Interviewer: How does a small helical protein grip a surface where greasy side chains lie among acidic ones? Burying the first is generally favorable, while stripping water from the second is costly. Our target is adenylosuccinate lyase from Flavobacteriia, possibly a single domain of it.

The target sequence: MDALVLKKELQNLKAYKEPRVRLGKICVELNLMTELILLCRPESGVSHQACWCLEQSFLLHESECYPHLKDICALFPTAINHSGMRSLTKIGYLVSKAYYSRKRHPLQSLLSIKMREQLVEGCFNELLTARGKTANLAFATKALFLLGQEFEWVHQQLPALIEEHLPNPQNAGYKSVAGKVLKNLNA

The starting minibinder: MKEVVKEILKKLIEAIEKDDKREARKQLVKLQIAIAELIEEGSSDDQEILNIFFSQLPGADSKMEYYKELYYIAKDKEKALKFFSEVLKEL

In silico complex, binder last:
Amino acid sequence: MDALVLKKELQNLKAYKEPRVRLGKICVELNLMTELILLCRPESGVSHQACWCLEQSFLLHESECYPHLKDICALFPTAINHSGMRSLTKIGYLVSKAYYSRKRHPLQSLLSIKMREQLVEGCFNELLTARGKTANLAFATKALFLLGQEFEWVHQQLPALIEEHLPNPQNAGYKSVAGKVLKNLNA
Amino acid sequence: MKEVVKEILKKLIEAIEKDDKREARKQLVKLQIAIAELIEEGSSDDQEILNIFFSQLPGADSKMEYYKELYYIAKDKEKALKFFSEVLKEL
Repeated sequence: MDALVLKKELQNLKAYKEPRVRLGKICVELNLMTELILLCRPESGVSHQACWCLEQSFLLHESECYPHLKDICALFPTAINHSGMRSLTKIGYLVSKAYYSRKRHPLQSLLSIKMREQLVEGCFNELLTARGKTANLAFATKALFLLGQEFEWVHQQLPALIEEHLPNPQNAGYKSVAGKVLKNLNA
Repeated sequence: MKEVVKEILKKLIEAIEKDDKREARKQLVKLQIAIAELIEEGSSDDQEILNIFFSQLPGADSKMEYYKELYYIAKDKEKALKFFSEVLKEL
């Protein structure tokens, strides 16, 4: 499988979980992660399908993705749509969780200040714009709570930003995450 | 969209004048949401709004720097009143 075959497979990718998991595993096993990440870029024509696949690669083979963390983080400031950003905010949360863990984690030596700033930019912008996208809001909020330990301006704005989303009925599923984060911000 | 932004700015300026920090943060977040939505889906008519904001903060090279700079401006009462009043005047 090469980049052209990968792009064709991504063009046919639909909402079903099993094809995403299969393709995500294949990309790692065949060493196609560089090609996959390039296809995540907003101009590729298969951007959000590639992001869905990248999410599965990360979930299944996290440590195999570590050599690519610089390029993965560089996706966050780009104009990827909300369907792709749902996958990226999940990755951003998981990366942040590992980086700010009290336990030693290999990711802590790999995630530069610029990479952490890229995560902040993508997650903060997503929290501003992902109206009614419960999963996007939840992962972005959880990532920003962790990142805000380092980026004070993020923590200072996070309560007001969370509260701005709560009146929207489409965000009912967000309320549990929002409540937990607001409680922890006050602790 | 122009009228929405003007209303947010008026409320933000009033909250800053009154030293109402909670209300000022609420209105700042509403402003940031409005700016982010204009960047994402704004019409050509809405581009003038963005040009006014960017002209008043020329050192911000990224969306993150822009959102961060607005926060720090809003913390300084004198800077905030000057900045947001000038933006409102230009709108």

Designer: The binder lays its second and fourth helices against a largely helical site. Every structure and binding effect we discuss is computed, not measured. Each mutant is compared with the parent, the best design up to that point. Replaced residues are the binder's, and the partners they touch are the target's.

Interviewer: Take alanine 36 to valine with lysine 63 to isoleucine. Ala36 rests against Leu128, and Lys63 against Asn125.

Designer: Predicted affinity falls sharply. Val36 meets Thr129 instead, Ile63 meets Glu121, and the binder's Ile33 loses Leu161. The bulkier valine may displace helix 2, but either replacement could be responsible.

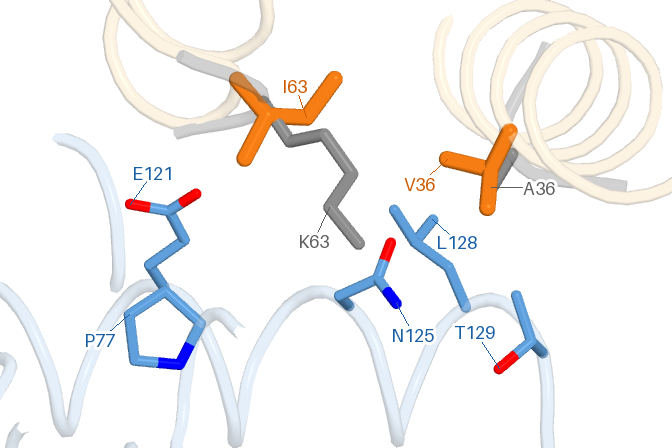
Alanine 36 to valine and lysine 63 to isoleucine near Glu121, Asn125, Leu128 and Thr129, with old side chains gray, new ones orange and target residues blue. Only one of the repeated predictions is pictured each time, with dashes for its possible hydrogen bonds; the text counts only contacts that most of the models share.

Interviewer: What about methionine 64 to arginine? Met64 touches Glu117, Val120, Glu121 and Trp153.

Designer: The score is essentially level, so the parent stays. Arg64 forms a salt bridge with Glu121 but gives up the other partners. The charge pairing probably just offsets the lost packing.

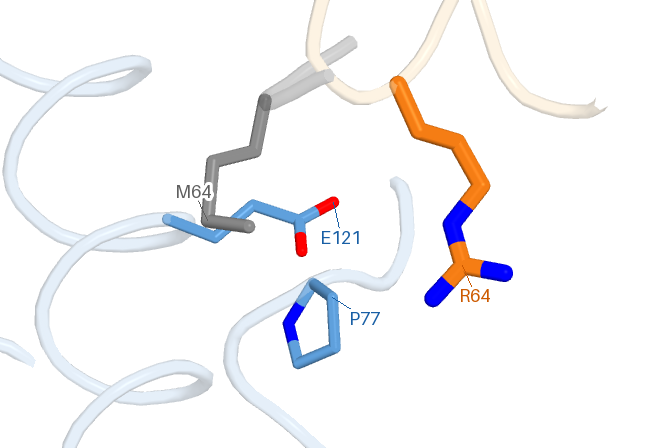
Methionine 64 to arginine near Glu121, with the old binder laid onto the new pose.

Interviewer: Suppose we combine glutamate 37 to aspartate, lysine 63 to arginine and tyrosine 71 to lysine. Glu37 pairs with Arg131, Lys63 touches Asn125, and Tyr71 lies against Trp153, Gln156 and Gln157.

Designer: That is a far poorer predicted binder. Its placement is too uncertain to read contacts from. A shortened acid or a lost ring could each plausibly hurt.

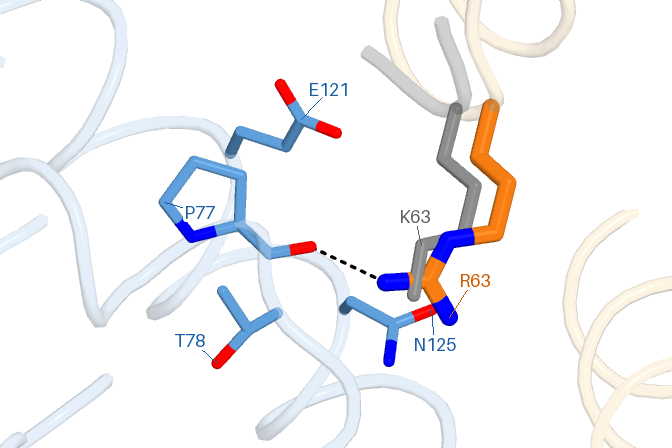
Lysine 63 to arginine near the target's Pro77, Thr78, Glu121 and Asn125.

Interviewer: And isoleucine 33 to methionine with methionine 64 to phenylalanine? Ile33 contacts Leu128, Leu161 and Glu164, while Met64 sits by Glu117, Val120, Glu121 and Trp153.

Designer: The modelled interface improves, and this becomes the parent. Met33 trades Leu161 for His165, while Phe64 keeps methionine's partners and adds Phe151. Fuller nonpolar packing seems to outweigh the loss of the binder's Lys30 salt bridge to Glu164, though the replacements share the credit.

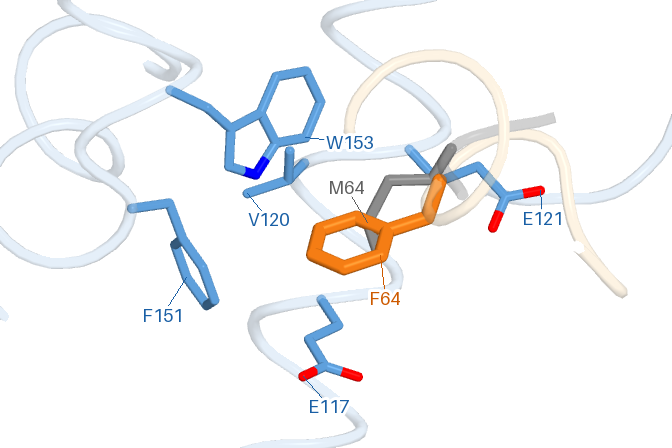
Methionine 64 to phenylalanine among Glu117, Val120, Glu121, Phe151 and Trp153.

Interviewer: Consider tyrosine 67 to phenylalanine with tyrosine 71 to phenylalanine. Tyr67 touches Phe124, Leu128 and Trp153 and hydrogen-bonds to Asn125. Tyr71 meets Trp153, Gln156 and Gln157.

Designer: This mutant underperforms in silico. Phe71 keeps its partners, but Phe67 loses Asn125 and Trp153. That suggests position 67 is the weak point, without isolating it.

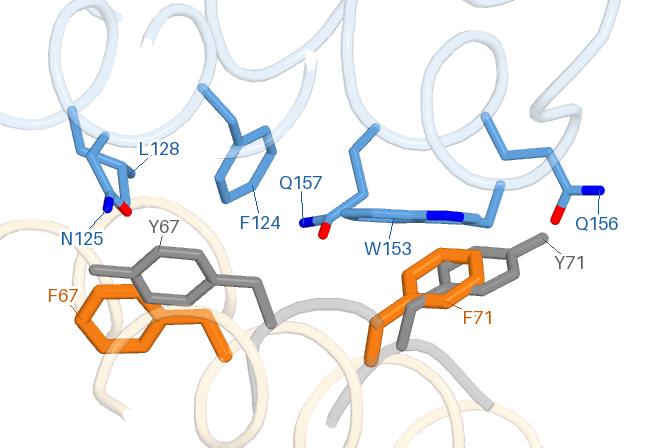
Tyrosines 67 and 71 to phenylalanine beside Phe124, Asn125, Leu128, Trp153, Gln156 and Gln157.

Interviewer: What of arginine 25 to asparagine, lysine 26 to glycine and lysine 30 to arginine? Arg25 only grazes Gln156 and Ala160, Lys26 grazes Ala160 and Glu164, and Lys30 leans on Glu164.

Designer: Predicted affinity holds about steady, and the parent stands. Asn25 and Gly26 just brush Ala160, while Arg30 makes a salt bridge with Glu164. These peripheral positions may contribute little, or their effects may cancel.

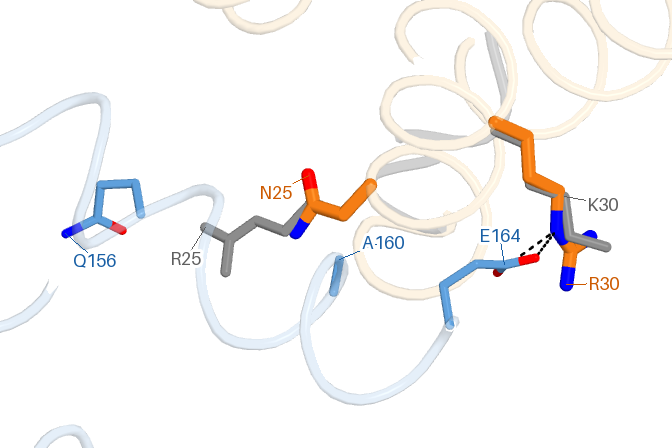
Arginine 25 to asparagine and lysine 30 to arginine near Gln156, Ala160 and Glu164.

Interviewer: Now lysine 26 to leucine, glutamate 37 to glutamine and tyrosine 67 to phenylalanine. Lys26 skims Ala160 and Glu164, Glu37 pairs with Arg131, and Tyr67 spans Phe124, Asn125, Leu128 and Trp153.

Designer: The mutant is inferior by the score. Leu26 settles against Ala160 and Glu163, but neutral Gln37 forfeits the salt bridge and Phe67 retains only Leu128. Either loss could explain it.

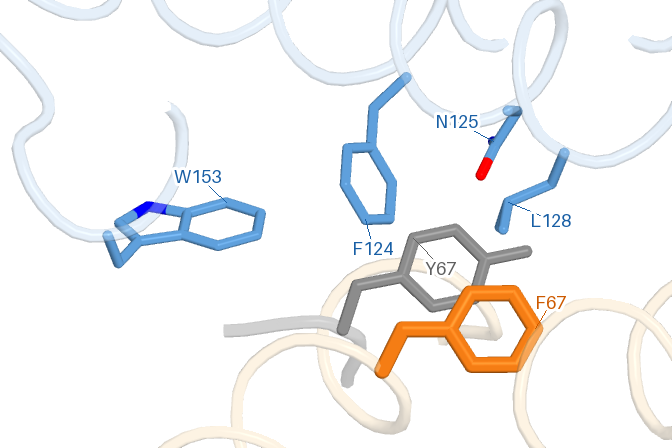
Tyrosine 67 to phenylalanine near Phe124, Asn125, Leu128 and Trp153.

Interviewer: How about tyrosine 67 to tryptophan alone, against those same partners?

Designer: It is a better predicted binder and takes over as parent. Trp67 holds Phe124, Leu128 and Trp153, with no hydrogen bond to Asn125 in this model. So that bond looks dispensable, and the broader ring probably covers this hydrophobic patch more fully.

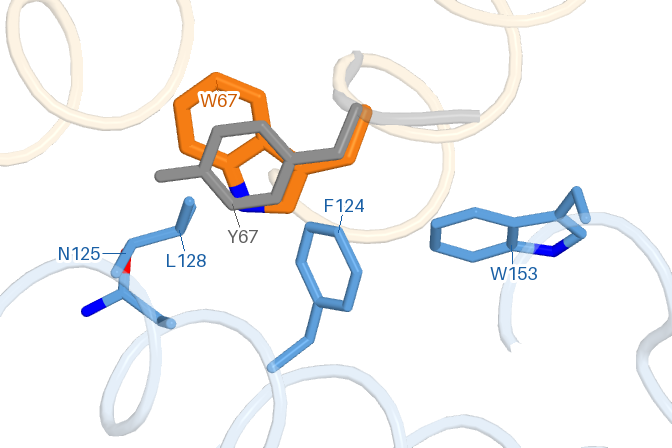
Tyrosine 67 to tryptophan near Phe124, Asn125, Leu128 and Trp153.

Interviewer: Lys68 lies against Trp153. What does lysine 68 to leucine do?

Designer: Predicted affinity falls. Leu68 still touches Trp153, but the binder's Tyr72 no longer does. Lysine's slender chain may leave room for that neighbor, and its charge may suit an aromatic face in acidic surroundings.

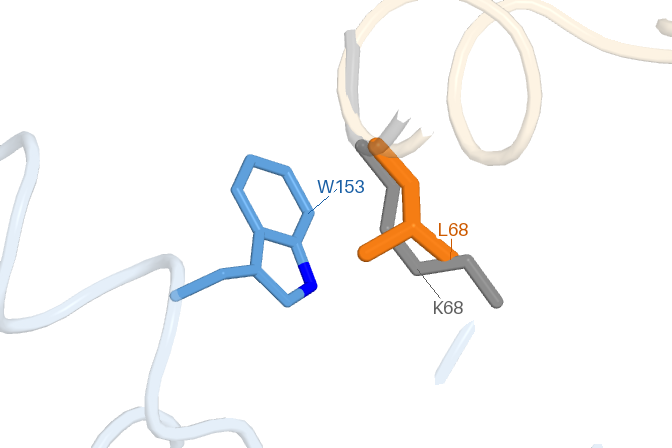
Lysine 68 to leucine beside Trp153.

Interviewer: Take alanine 24 to serine, aspartate 46 to serine and lysine 63 to leucine. Ala24 and Asp46 have no lasting partner, and Lys63 now touches Glu121.

Designer: This outperforms the parent in silico, so all three carry forward. The serines remain out of steady contact, and Leu63 still touches Glu121. Elsewhere, the binder's Met33 regains His165 and its Trp67 hydrogen-bonds to Asn125, though its Glu65 nears the like-charged Glu117. The helices may seat better, but these contacts single out no replacement.

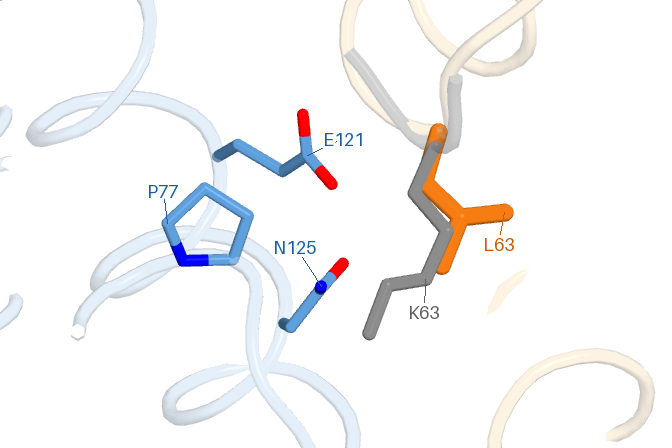
Lysine 63 to leucine near the target's Pro77, Glu121 and Asn125.

Interviewer: Then lysine 30 to leucine, glutamine 32 to histidine and tyrosine 71 to isoleucine? Lys30 touches Glu164, Gln32 touches Leu128 and hydrogen-bonds to Gln157, and Tyr71 covers Trp153, Gln156 and Gln157.

Designer: The modelled interface deteriorates. Leu30 and His32 preserve the old contacts, while Ile71 loses Gln156. A branched chain may substitute poorly for a flat ring, although removing the positive charge beside Glu164 could also matter.

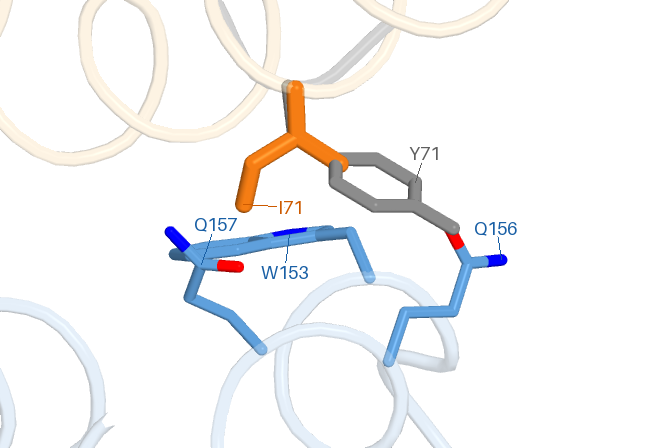
Tyrosine 71 to isoleucine near Trp153, Gln156 and Gln157.

Interviewer: What if glutamine 32 to histidine comes with lysine 68 to leucine and tyrosine 72 to glutamine? Gln32 meets Leu128 and Gln157, and Lys68 and Tyr72 both meet Trp153.

Designer: The mutant is far inferior by the score. His32 adds Phe124 and Leu68 stays on Trp153, but Gln72 has no stable partner. As with Leu68 alone, position 72 lets go of Trp153, which suggests that contact matters.

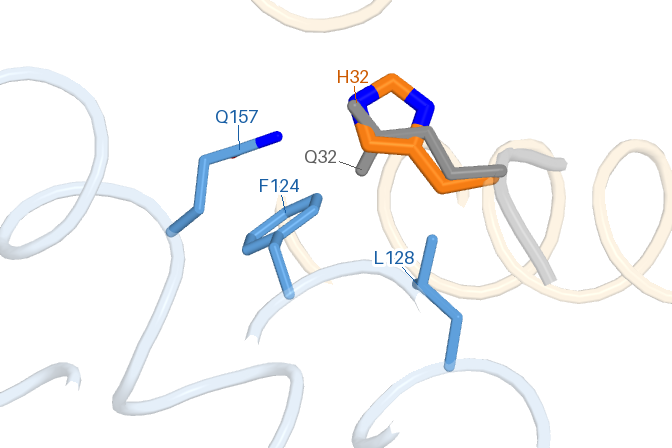
Glutamine 32 to histidine near Phe124, Leu128 and Gln157.

Interviewer: Consider lysine 26 to valine, lysine 68 to isoleucine and tyrosine 71 to threonine. Lys26 brushes Ala160 and Glu164, Lys68 touches Trp153, and Tyr71 touches Trp153, Gln156 and Gln157.

Designer: Predicted affinity falls a long way. Val26 grazes Glu164 and Ile68 keeps Trp153, but Thr71 offers only a hydrogen bond to Gln157. That probably cannot repay the ring's packing, and all three newcomers are beta-branched, which helices tend to disfavor.

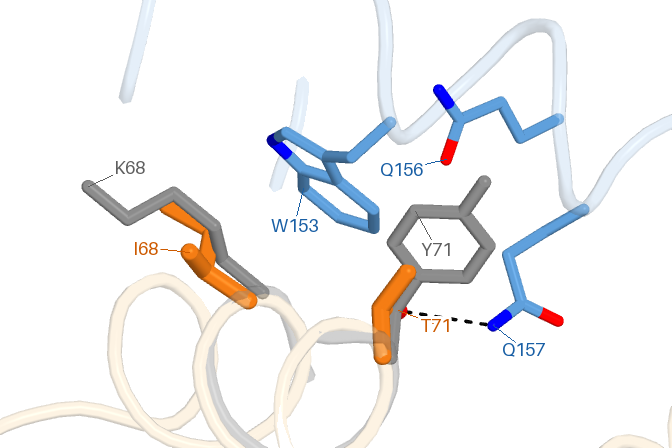
Tyrosine 71 to threonine and lysine 68 to isoleucine near Trp153, Gln156 and Gln157.

Interviewer: And methionine 33 to lysine, phenylalanine 64 to glutamate and tyrosine 72 to asparagine? Met33 touches Leu128, Glu164 and His165. Phe64 sits among Glu117, Val120, Glu121, Phe151 and Trp153, and Tyr72 meets Trp153.

Designer: It underperforms heavily in silico. Lys33 keeps only Leu128, Asn72 disengages, and Glu64 loses Phe151 while bringing negative charge close to Glu117. Repulsion and lost packing probably add up.

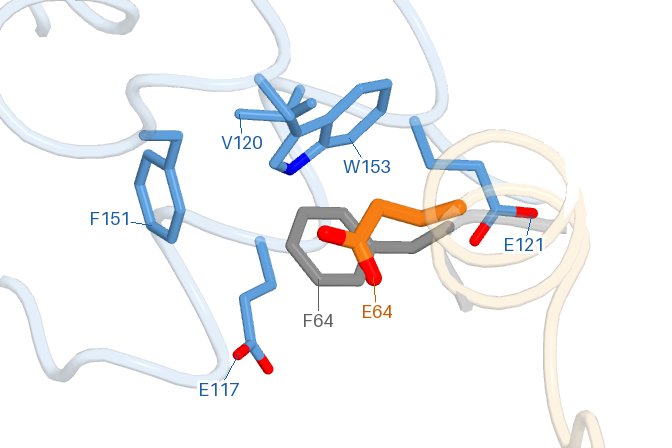
Phenylalanine 64 to glutamate among Glu117, Val120, Glu121, Phe151 and Trp153.

Interviewer: What about arginine 25 to alanine, valine 29 to tyrosine and tryptophan 67 to arginine? Arg25 skims Gln156 and Ala160, and Val29 touches Ala160 and Leu161. Trp67 covers Phe124, Leu128 and Trp153 and bonds to Asn125.

Designer: The modelled interface deteriorates greatly. Ala25 skims Ala160, and Arg67 keeps the Asn125 bond but loses Leu128. Tyr29 reaches Leu128, Leu161 and Glu164, while the binder's Met33 loses Leu128 and Glu164. I suspect crowding by tyrosine, plus the cost of placing charge on a greasy patch.

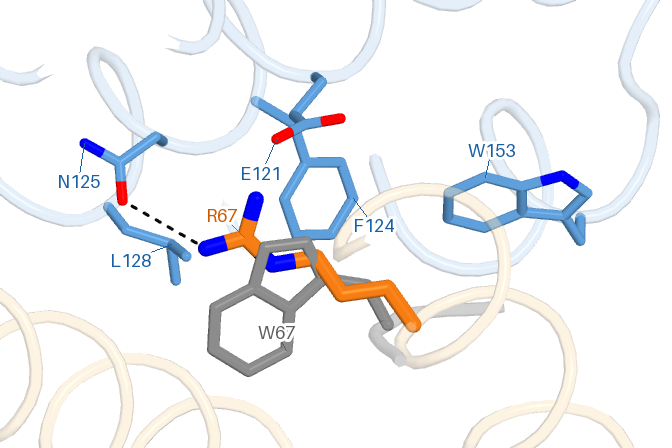
Tryptophan 67 to arginine near Glu121, Phe124, Asn125, Leu128 and Trp153.

Interviewer: Take phenylalanine 64 to valine by itself. Phe64 reaches Glu117, Val120, Phe151 and Trp153, and also touches Glu121, to which it makes a backbone hydrogen bond.

Designer: The result is a poorer predicted binder. Val64 keeps Val120, Glu121 and Trp153 but loses Glu117, Phe151 and the hydrogen bond. Being hydrophobic is apparently not enough without reach.

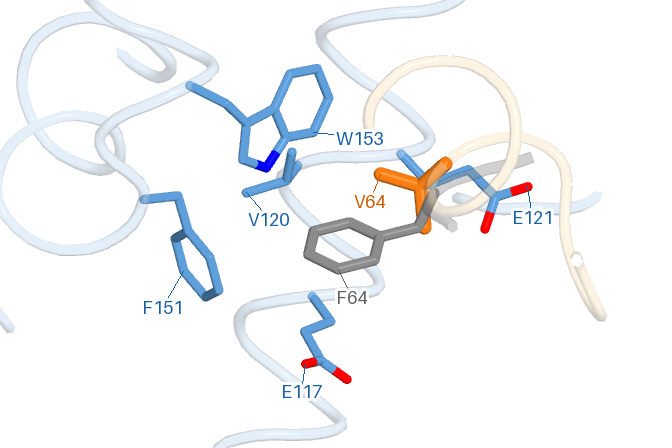
Phenylalanine 64 to valine among Glu117, Val120, Glu121, Phe151 and Trp153.

Interviewer: And glutamine 32 to aspartate, serine 62 to methionine and tyrosine 71 to histidine? Gln32 touches Leu128 and bonds to Gln157, Ser62 grazes Glu121 from a loop, and Tyr71 meets Trp153, Gln156 and Gln157.

Designer: Predicted affinity falls steeply. Met62 still only grazes Glu121, and His71 keeps tyrosine's partners. Asp32 loses the Gln157 bond and sets a charge against Leu128, a likely cost, though the smaller ring at 71 may contribute.

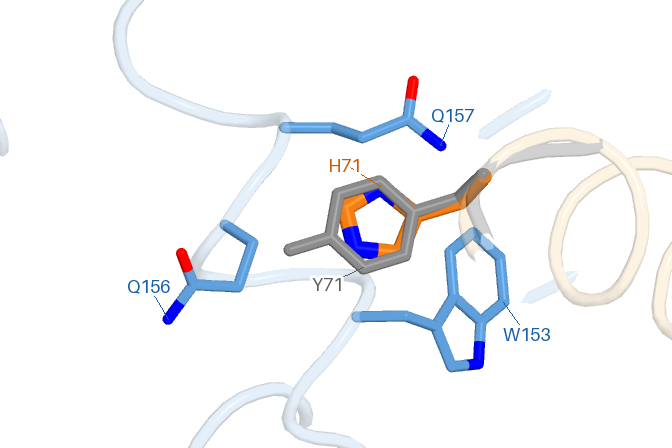
Tyrosine 71 to histidine near Trp153, Gln156 and Gln157.

Interviewer: Which design comes out best overall?

Designer: The one carrying Ser24, Met33, Ser46, Leu63, Phe64 and Trp67. It is a far better predicted binder than the start, with a confidently modelled interface.

Its sequence: MKEVVKEILKKLIEAIEKDDKRESRKQLVKLQMAIAELIEEGSSDSQEILNIFFSQLPGADSLFEYWKELYYIAKDKEKALKFFSEVLKEL

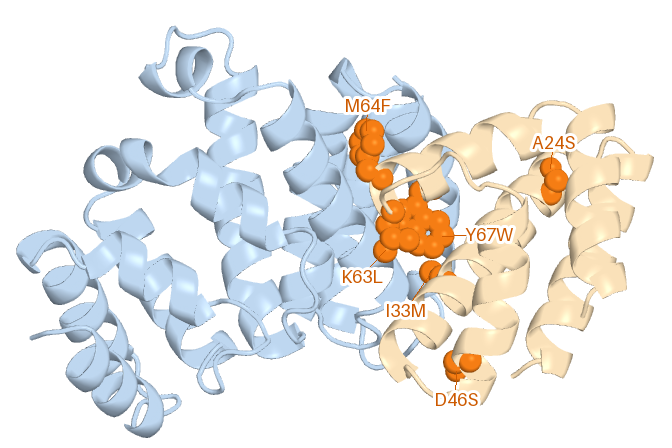
The final complex, with the target pale blue, the binder pale orange and side chains that differ from the start as orange spheres.

Interviewer: So what does this target want from a binder?

Designer: The predictions favor large aromatics on helix 4: phenylalanine at 64 reaching the target's Val120 and Phe151, and tryptophan at 67 over its Phe124, Leu128 and Trp153. Single replacements support both, as they do lysine over leucine at 68. Combined replacements suggest keeping tyrosines at 71 and 72 against Trp153, with leucine at 63.

On helix 2, the favored design has compact side chains at 29 and 36 and methionine at 33, covering the target's Leu128 and Leu161 between them. The binder's Gln32, Glu37 and Glu40 supply polar links to Gln157, Arg131 and His82, though Glu40 is untested.

The predictions argue against shrinking the aromatics, putting acids at 32 or 64, or placing charge at 33 or 67, with most of that evidence coming from combined mutants. New salt bridges to the target's glutamates bring no clear predicted gain, so the nonpolar surface appears to deserve priority.